# Side-chain swaps in a nanobody designed against TorD

The target was the molecular chaperone TorD from Eggerthellaceae.

Target sequence, possibly a single domain: MESKMTAERWMHRASAFELLSLAFLLPSRSLAEAVATGEYAEAAGEAFGLAAPGDERVTTAATHLAAAADGDAEATLHALRREHTRLFVGEKEPPLTPYAGVWRAQQQGQRGLLFVSETSLAIERFMTRCGVAKDLDAGQTNDPVDHIGTMAEFLQFLCLVRAEAVRAPAGAAIGTDDFDTFLAEYFAPYATWLASELGAQTRSDFFKGAALLLAVAAERF

Starting nanobody, numbered sequentially rather than by an antibody scheme: EVQLVESGGGLVQPGGSLRLSCAASGFKSINPAMSWVRQAPGKGLEWIGRIGLTGLKDYNPSLKSLVTISRDNSKNTLYLQMNSLRAEDTATYYCATRTGSFFDGYYFDYWGQGTTVTVSS

In silico complex, binder last:
Amino acid sequence: MESKMTAERWMHRASAFELLSLAFLLPSRSLAEAVATGEYAEAAGEAFGLAAPGDERVTTAATHLAAAADGDAEATLHALRREHTRLFVGEKEPPLTPYAGVWRAQQQGQRGLLFVSETSLAIERFMTRCGVAKDLDAGQTNDPVDHIGTMAEFLQFLCLVRAEAVRAPAGAAIGTDDFDTFLAEYFAPYATWLASELGAQTRSDFFKGAALLLAVAAERF
Amino acid sequence: EVQLVESGGGLVQPGGSLRLSCAASGFKSINPAMSWVRQAPGKGLEWIGRIGLTGLKDYNPSLKSLVTISRDNSKNTLYLQMNSLRAEDTATYYCATRTGSFFDGYYFDYWGQGTTVTVSS
Repeated sequence: MESKMTAERWMHRASAFELLSLAFLLPSRSLAEAVATGEYAEAAGEAFGLAAPGDERVTTAATHLAAAADGDAEATLHALRREHTRLFVGEKEPPLTPYAGVWRAQQQGQRGLLFVSETSLAIERFMTRCGVAKDLDAGQTNDPVDHIGTMAEFLQFLCLVRAEAVRAPAGAAIGTDDFDTFLAEYFAPYATWLASELGAQTRSDFFKGAALLLAVAAERF
Repeated sequence: EVQLVESGGGLVQPGGSLRLSCAASGFKSINPAMSWVRQAPGKGLEWIGRIGLTGLKDYNPSLKSLVTISRDNSKNTLYLQMNSLRAEDTATYYCATRTGSFFDGYYFDYWGQGTTVTVSS
């Protein structure tokens, strides 16, 4: 009974990280369809409501996400990609860096984009110890591993291992504390900052909702 | 013990439709994200698509117009609806559990034995 309840808790967190990864990587057509139909809003309310019971930000996020559901997937895709590009790509530098290592360097008074940093290398080493490496054939594998969407996908993986829904790769060294360590050291400080800034700067109901959900994961998981 | 069992394969004429099923059992928790994969005779594995933990779906772009993935959580069953079938869709179809498409070192932990679809006049 206790083991089953624990595995269910990890699965709810895994579902939440799936949604965060989708929200912060380059918006796909599949995401746009789910947003336009209201499926994303419904999934987010369920996953985060079960992963962080009683957090009113989940209800507020679901309201924003439902407001983004207009039934027009093509228009939604263009709107999501336009806002993603404005915020996370920019013309010269993004208004909001999507990379934890760049953010940490900025907190230390450094300027510009530094895709290889002590932080990005530490994250890569952490992921490698857990048996996880870039997929060279995937479009997202050329980004540094400290991208917020990539870190969310990695945390999903750790949740699934804890839930016994997937096996750890051969030779991997994954401890029971690794989720908490990665979350506290690399994800939560950056994600808390990103959530606050995204909430303040976005023009999109979708990204207003995503910002609240990111804050919930950073603070409650 | 985790088991995945595909069914619903068979002979179908070009232009026809077919629905494959994947019955899942033996999971200790809520079923993980599940994928459909196929292998045509003499070819490598081709990813068709997946349904995530939340029910959101993602498809191979070249197949998206031809297939629909769904899941019945009350029966622990994954479905693949295929329409407008062509001879090149002849393959063995597998369901599998797989996490993340972006990380090397992931692999499908559990596979079914497969079900064969033959599209022929």

Every structure and binding outcome below was computed, and none came from an experiment.

## Positions in CDR2 and CDR3

The first mutant changed the binder's leucine 53 to glycine and was a poorer predicted binder than the starting design. Neither could be placed reliably on the target, so contacts could not explain this CDR2 result. The starting design remained the baseline.

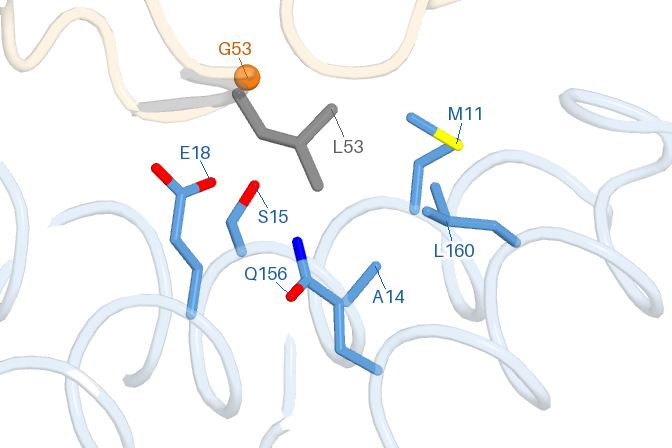
Leucine 53 to glycine, with the old side chain in gray, the new residue in orange and target residues, including Ala14, Ser15 and Leu160, in blue. Dashes in these pictures mark polar contacts in a single prediction; only those that persist from model to model count as bonds in the text.

Changing serine 101 to leucine in CDR3 greatly improved predicted binding. The nanobody now took up a well-defined position, although Leu101 only grazed the target's Glu153. So slight a contact hardly explained the gain; the larger, nonpolar side chain may have helped to settle the loop. This mutant became the baseline.

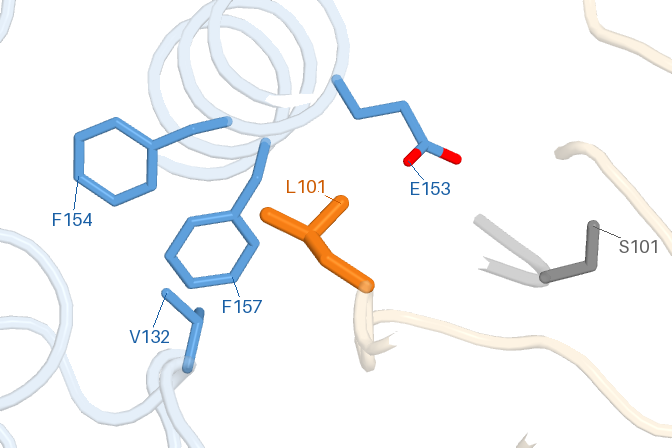
Serine 101 to leucine, with target Val132, Glu153, Phe154 and Phe157.

## Along CDR2

The swap of arginine 50 to tyrosine was disfavored by the calculation. Arg50 had made only marginal contact with the target's Glu18, whereas Tyr50 formed a hydrogen bond to it. A positive charge near this carboxylate may have been worth more than the neutral hydrogen bond, and arginine stayed.

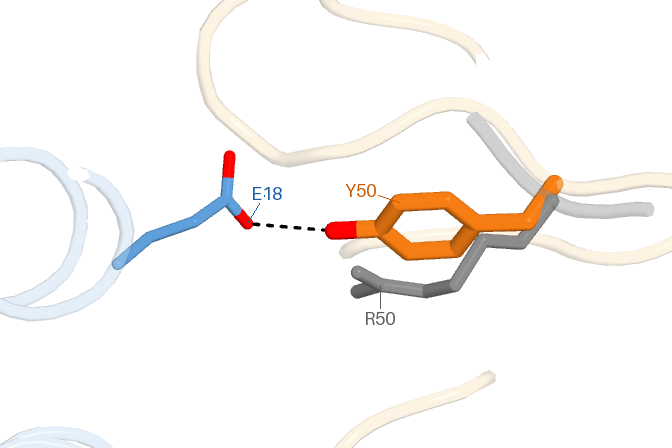
Arginine 50 to tyrosine, with target Glu18.

Changing leucine 53 to serine gave a much poorer predicted binder. In the baseline, Leu53 lay against target Met11, Ala14, Ser15, Gln156 and Leu160, and its backbone hydrogen-bonded to target Glu18. With serine, no reliable binding position was found. Together with the glycine result, this suggested that the largely nonpolar patch needed a substantial hydrophobic side chain to cover it.

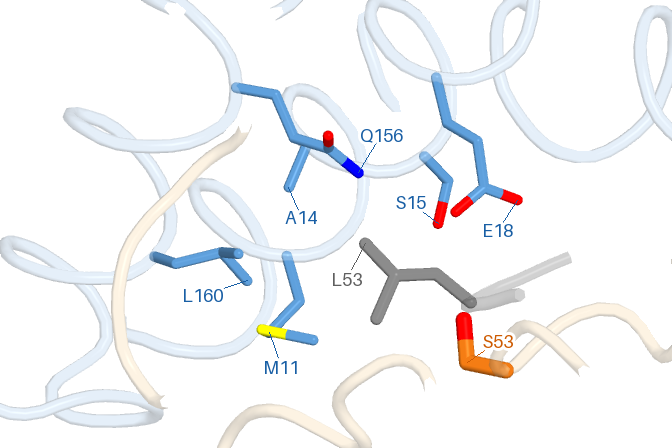
Leucine 53 to serine, with target Met11, Ala14, Ser15, Glu18, Gln156 and Leu160.

The mutant with aspartate 58 changed to glutamine scored below the baseline. Asp58 had rested on the target's Ser30 and hydrogen-bonded to it. Gln58 instead met target Val132 and Phe157, because the nanobody sat differently. The short carboxylate probably helped to fix the original orientation, and it was retained.

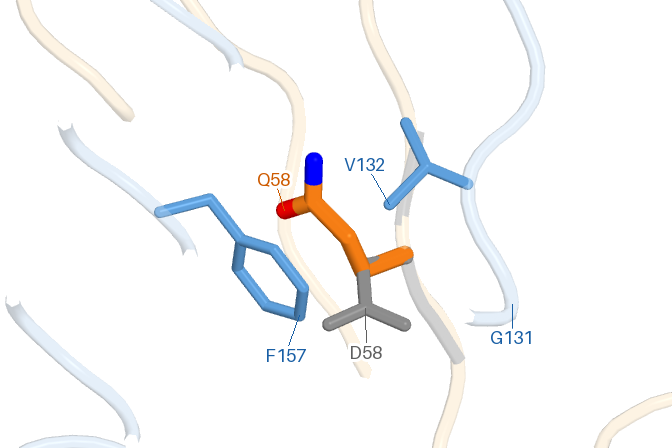
Aspartate 58 to glutamine, with target Gly131, Val132 and Phe157.

Swapping leucine 56 to lysine was expected to reduce affinity sharply. Leu56 had packed against the target's Ala34 and Glu39, while the mutant had no dependable placement. A lysine might seem a natural partner for that glutamate, but the position apparently relied on nonpolar packing, which a flexible, charged side chain could not replace.

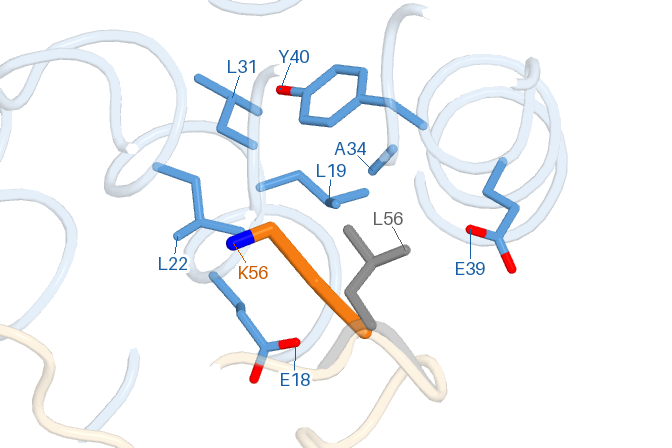
Leucine 56 to lysine, with target residues including Leu19, Leu22, Ala34 and Glu39.

With glycine 52 changed to asparagine, predicted binding was reduced. Asn52 pressed against the target's Glu18, which glycine had scarcely reached, but the binder's neighboring Leu53 lost its contact with target Leu160. Making room for a side chain may have displaced the more useful leucine. The baseline still carried only the Leu101 swap.

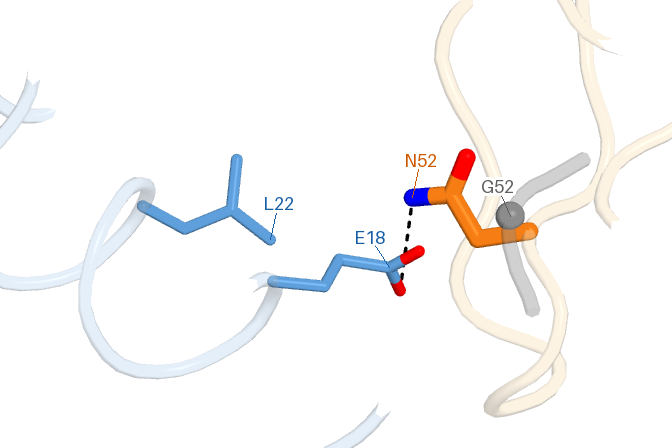
Glycine 52 to asparagine, with target Glu18 and Leu22.

## Across CDR3 and the neighboring CDR2

Changing aspartate 104 to serine in CDR3 was favored by the calculation. Asp104 had leaned on the target's Gln140, whereas Ser104 lightly brushed target Ala133 and Asp135. Packing did not account for the gain, but removing a negative charge near Asp135 may have eased repulsion. Ser104 was carried forward.

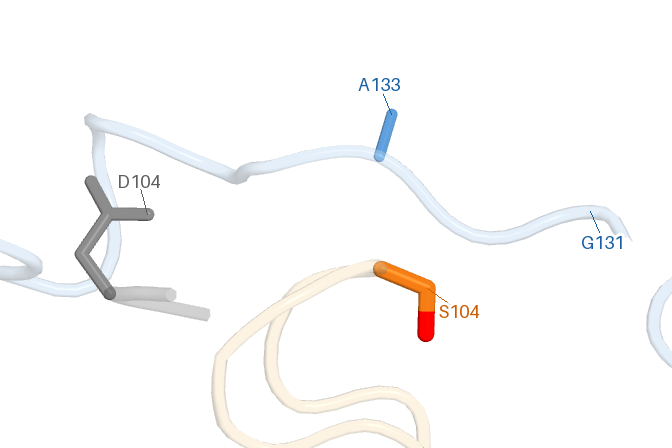
Aspartate 104 to serine, with target Gly131 and Ala133.

The next mutant, arginine 98 to threonine, scored far above the baseline and replaced it. Arg98 had only skimmed the target's Val166, and Thr98 made no persistent target contact. The gains appeared elsewhere: binder Ser29 and Pro32 in CDR1 settled against target Glu8 and Ala165, respectively, and binder Arg50 formed a salt bridge with target Glu18. A compact residue at the base of CDR3 seemed to let the other loops seat more closely.

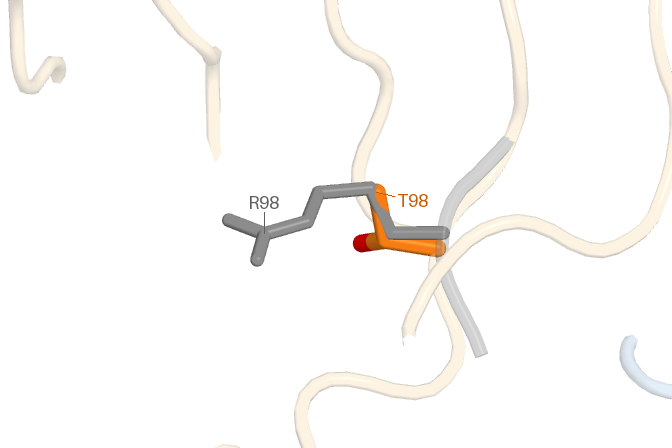
Arginine 98 to threonine, with no target residue near enough to be drawn.

Changing tyrosine 59 to phenylalanine left predicted binding essentially unchanged. Tyr59, in CDR2, had made glancing contact with the target's Ser30, and Phe59 had no consistent partner. The hydroxyl group appeared to contribute little, and the baseline kept tyrosine.

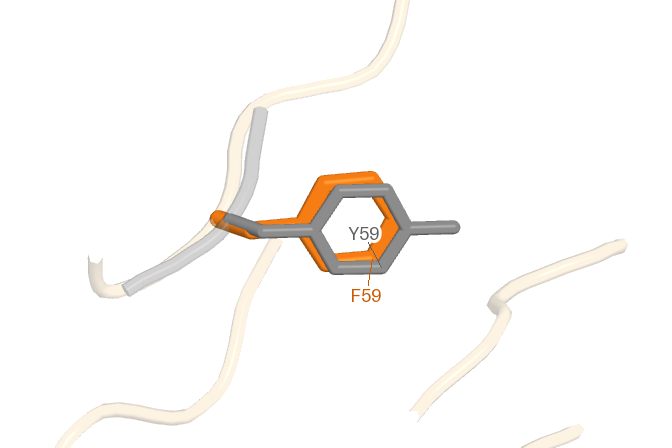
Tyrosine 59 to phenylalanine, with no target residue within drawing range.

The swap of tyrosine 110 to glutamate was strongly disfavored by the calculation. Tyr110 had lain against the target's Arg167, and Glu110 formed a salt bridge with the same residue. Meanwhile, binder Phe27 and Pro32 lost contact with target Ala165, as did binder Ser29 with target Glu8. The aromatic ring probably supported an arrangement that also held CDR1 in place, which a charge pair did not preserve.

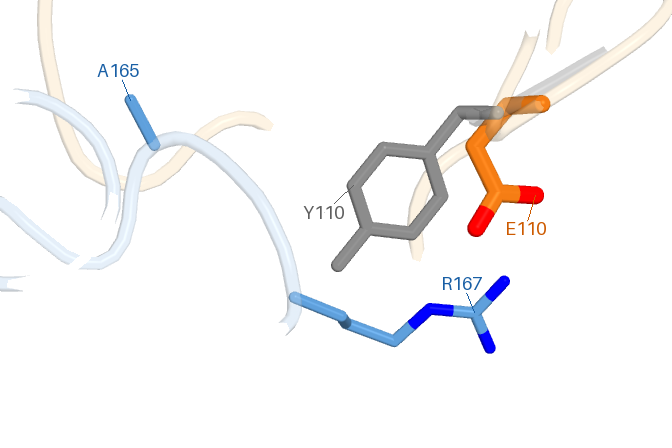
Tyrosine 110 to glutamate, with target Ala165 and Arg167.

A mutant changing threonine 54 to serine scored about level with the baseline and was not adopted. Both residues hydrogen-bonded to the target's Glu18 through backbone and side chain, and both touched target Leu19. Packing on target Ser15 was lost, while binder Leu56 gained contact with Leu19. The shared hydroxyl seemed more important than threonine's methyl group.

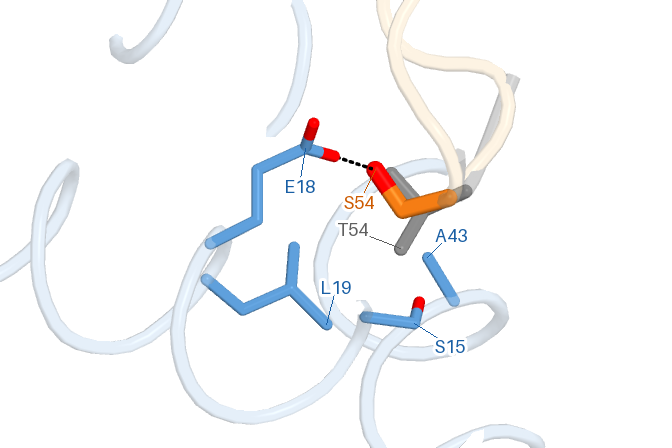
Threonine 54 to serine, with target Ser15, Glu18, Leu19 and Ala43.

Changing threonine 98 to tyrosine greatly reduced predicted binding. Unlike threonine, Tyr98 just reached the target's Glu153 and Val166, and binder Tyr110 gained a hydrogen bond to target Arg167. However, CDR1 was disturbed: its Ser29 moved from target Glu8 to Met11, and its Ile30 and Pro32 lost their contacts with target Met11 and Ala165. As with arginine, bulk at position 98 appeared to hinder packing elsewhere.

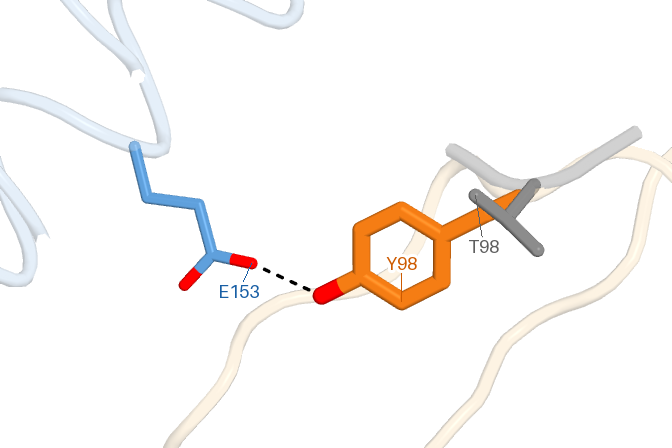
Threonine 98 to tyrosine, with target Glu153.

## The middle of CDR3 and position 54 of CDR2

Swapping phenylalanine 102 to tyrosine produced a better predicted binder. Either ring packed against the target's Glu153, but nearby binder residues gained contacts. Phe103 formed a backbone-to-backbone hydrogen bond with target Asp135, Ser104 hydrogen-bonded to the backbone of target Ala133, and Tyr106 met target Phe157. The added hydroxyl may have acted indirectly, by adjusting the loop's shape. Tyr102 joined the baseline.

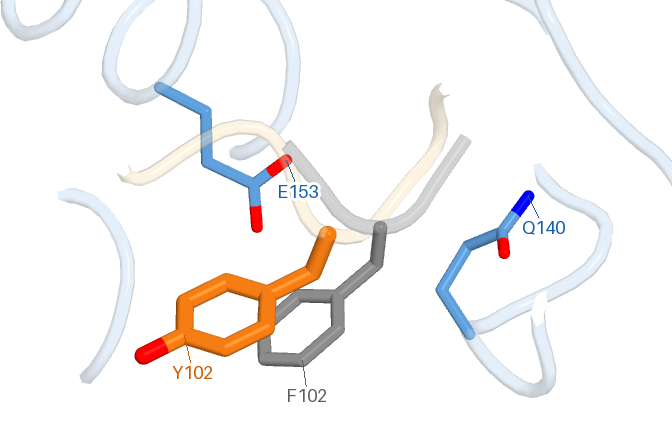
Phenylalanine 102 to tyrosine, with target Gln140 and Glu153.

Threonine 54 to serine was tried on this new baseline, and predicted binding again hardly changed. Serine kept the hydrogen bonds to target Glu18 and the contact with target Leu19, giving up only the packing on target Ser15. The methyl group still looked dispensable, although threonine was retained.

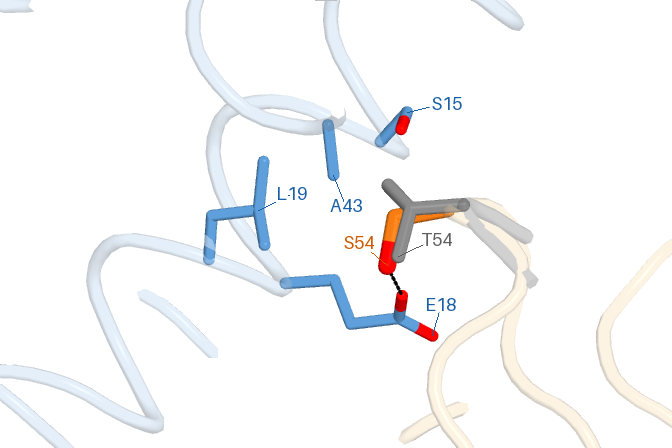
Threonine 54 to serine, shown among target Ser15, Glu18, Leu19 and Ala43.

The phenylalanine 103 to aspartate mutant scored far below the baseline. Phe103 had nestled among the target's Met127, Val132, Lys134, Thr150 and Glu153. Asp103 instead touched target Leu25, exchanged the backbone hydrogen bond with target Asp135 for one with Glu153, and lay near the like charge of target Asp143. Binder Phe27 and Ser29 also lost their earlier packing, and new contacts made by Ser29 and Tyr102 did not compensate. Losing a well-enclosed ring and adding repulsion probably both contributed.

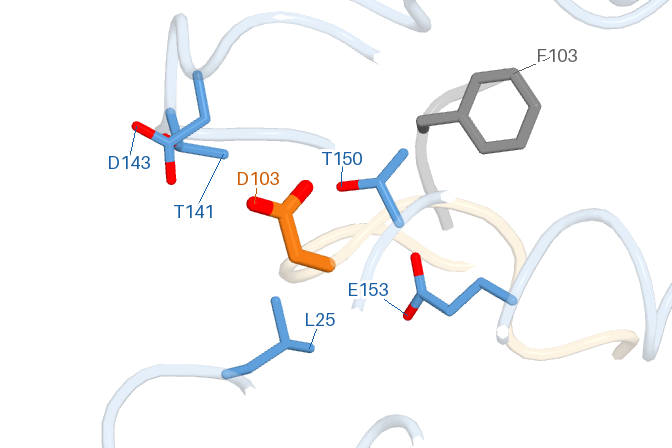
Phenylalanine 103 to aspartate, with target Leu25, Thr141, Asp143, Thr150 and Glu153.

Reverting leucine 101 to serine was expected to reduce affinity. In this baseline, Leu101 packed against the target's Val132 and Phe157, whereas serine merely brushed target Glu153. Some contacts appeared elsewhere, but binder Phe103 lost target Met127, and binder Ser29 lost target Ala7 and Glu8. Leucine was thus preferred in both backgrounds, plausibly because it suited this hydrophobic surface.

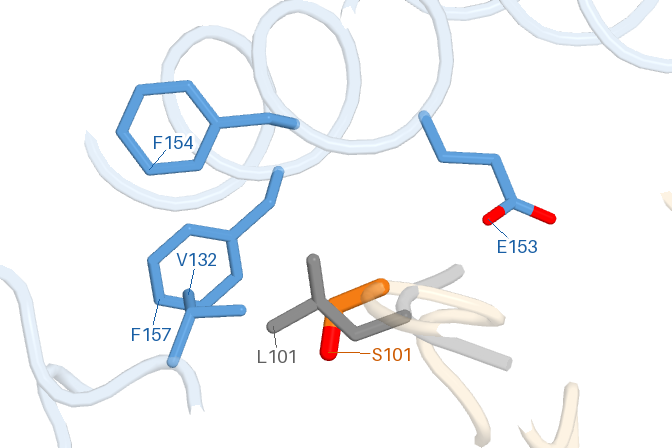
Leucine 101 to serine, with target Val132, Glu153, Phe154 and Phe157.

## The whole interface

The best design carried four swaps, all in CDR3: arginine 98 to threonine, serine 101 to leucine, phenylalanine 102 to tyrosine and aspartate 104 to serine. It was a far better predicted binder than the starting design, with a confidently modelled interface.

Final sequence: EVQLVESGGGLVQPGGSLRLSCAASGFKSINPAMSWVRQAPGKGLEWIGRIGLTGLKDYNPSLKSLVTISRDNSKNTLYLQMNSLRAEDTATYYCATTTGLYFSGYYFDYWGQGTTVTVSS

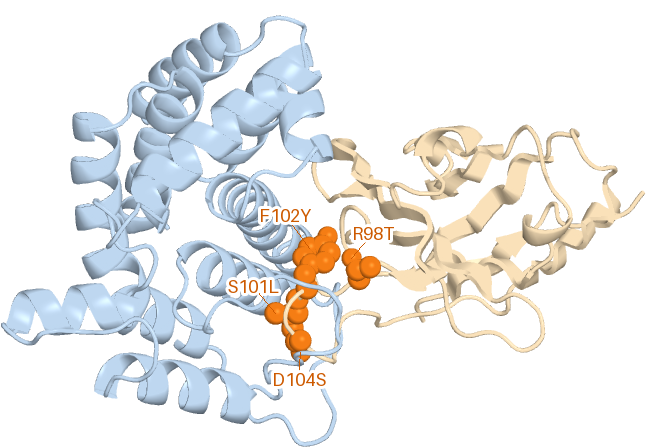
The final complex, with the target in pale blue, the binder in pale orange and the side chains that differ from the start as orange spheres.

The predictions favored hydrophobic anchors in two binder loops. In CDR2, Leu53 covered target Ala14, Ser15 and Leu160, and Leu56 lay on target Ala34 and Glu39. In CDR3, Leu101 and Phe103 covered the surface around target Met127, Val132 and Phe157. Tyrosine was preferred at binder positions 102 and 110, against target Glu153 and Arg167, respectively.

The favored polar groups were binder Arg50 and a small hydroxyl-bearing residue at position 54, both facing target Glu18, and binder Asp58 beside target Ser30. Binder Lys28, Lys64 and Asp109 also formed modelled salt bridges with target Glu164, Glu33 and Arg167, respectively, although no swap tested them.

Small residues were favored at binder positions 52, 98 and 104, where glycine, threonine and serine served best. The calculations argued against bulk at 52 or 98, against small or charged replacements for the hydrophobic anchors, and against gaining a local hydrogen bond or salt bridge at the expense of CDR1 packing.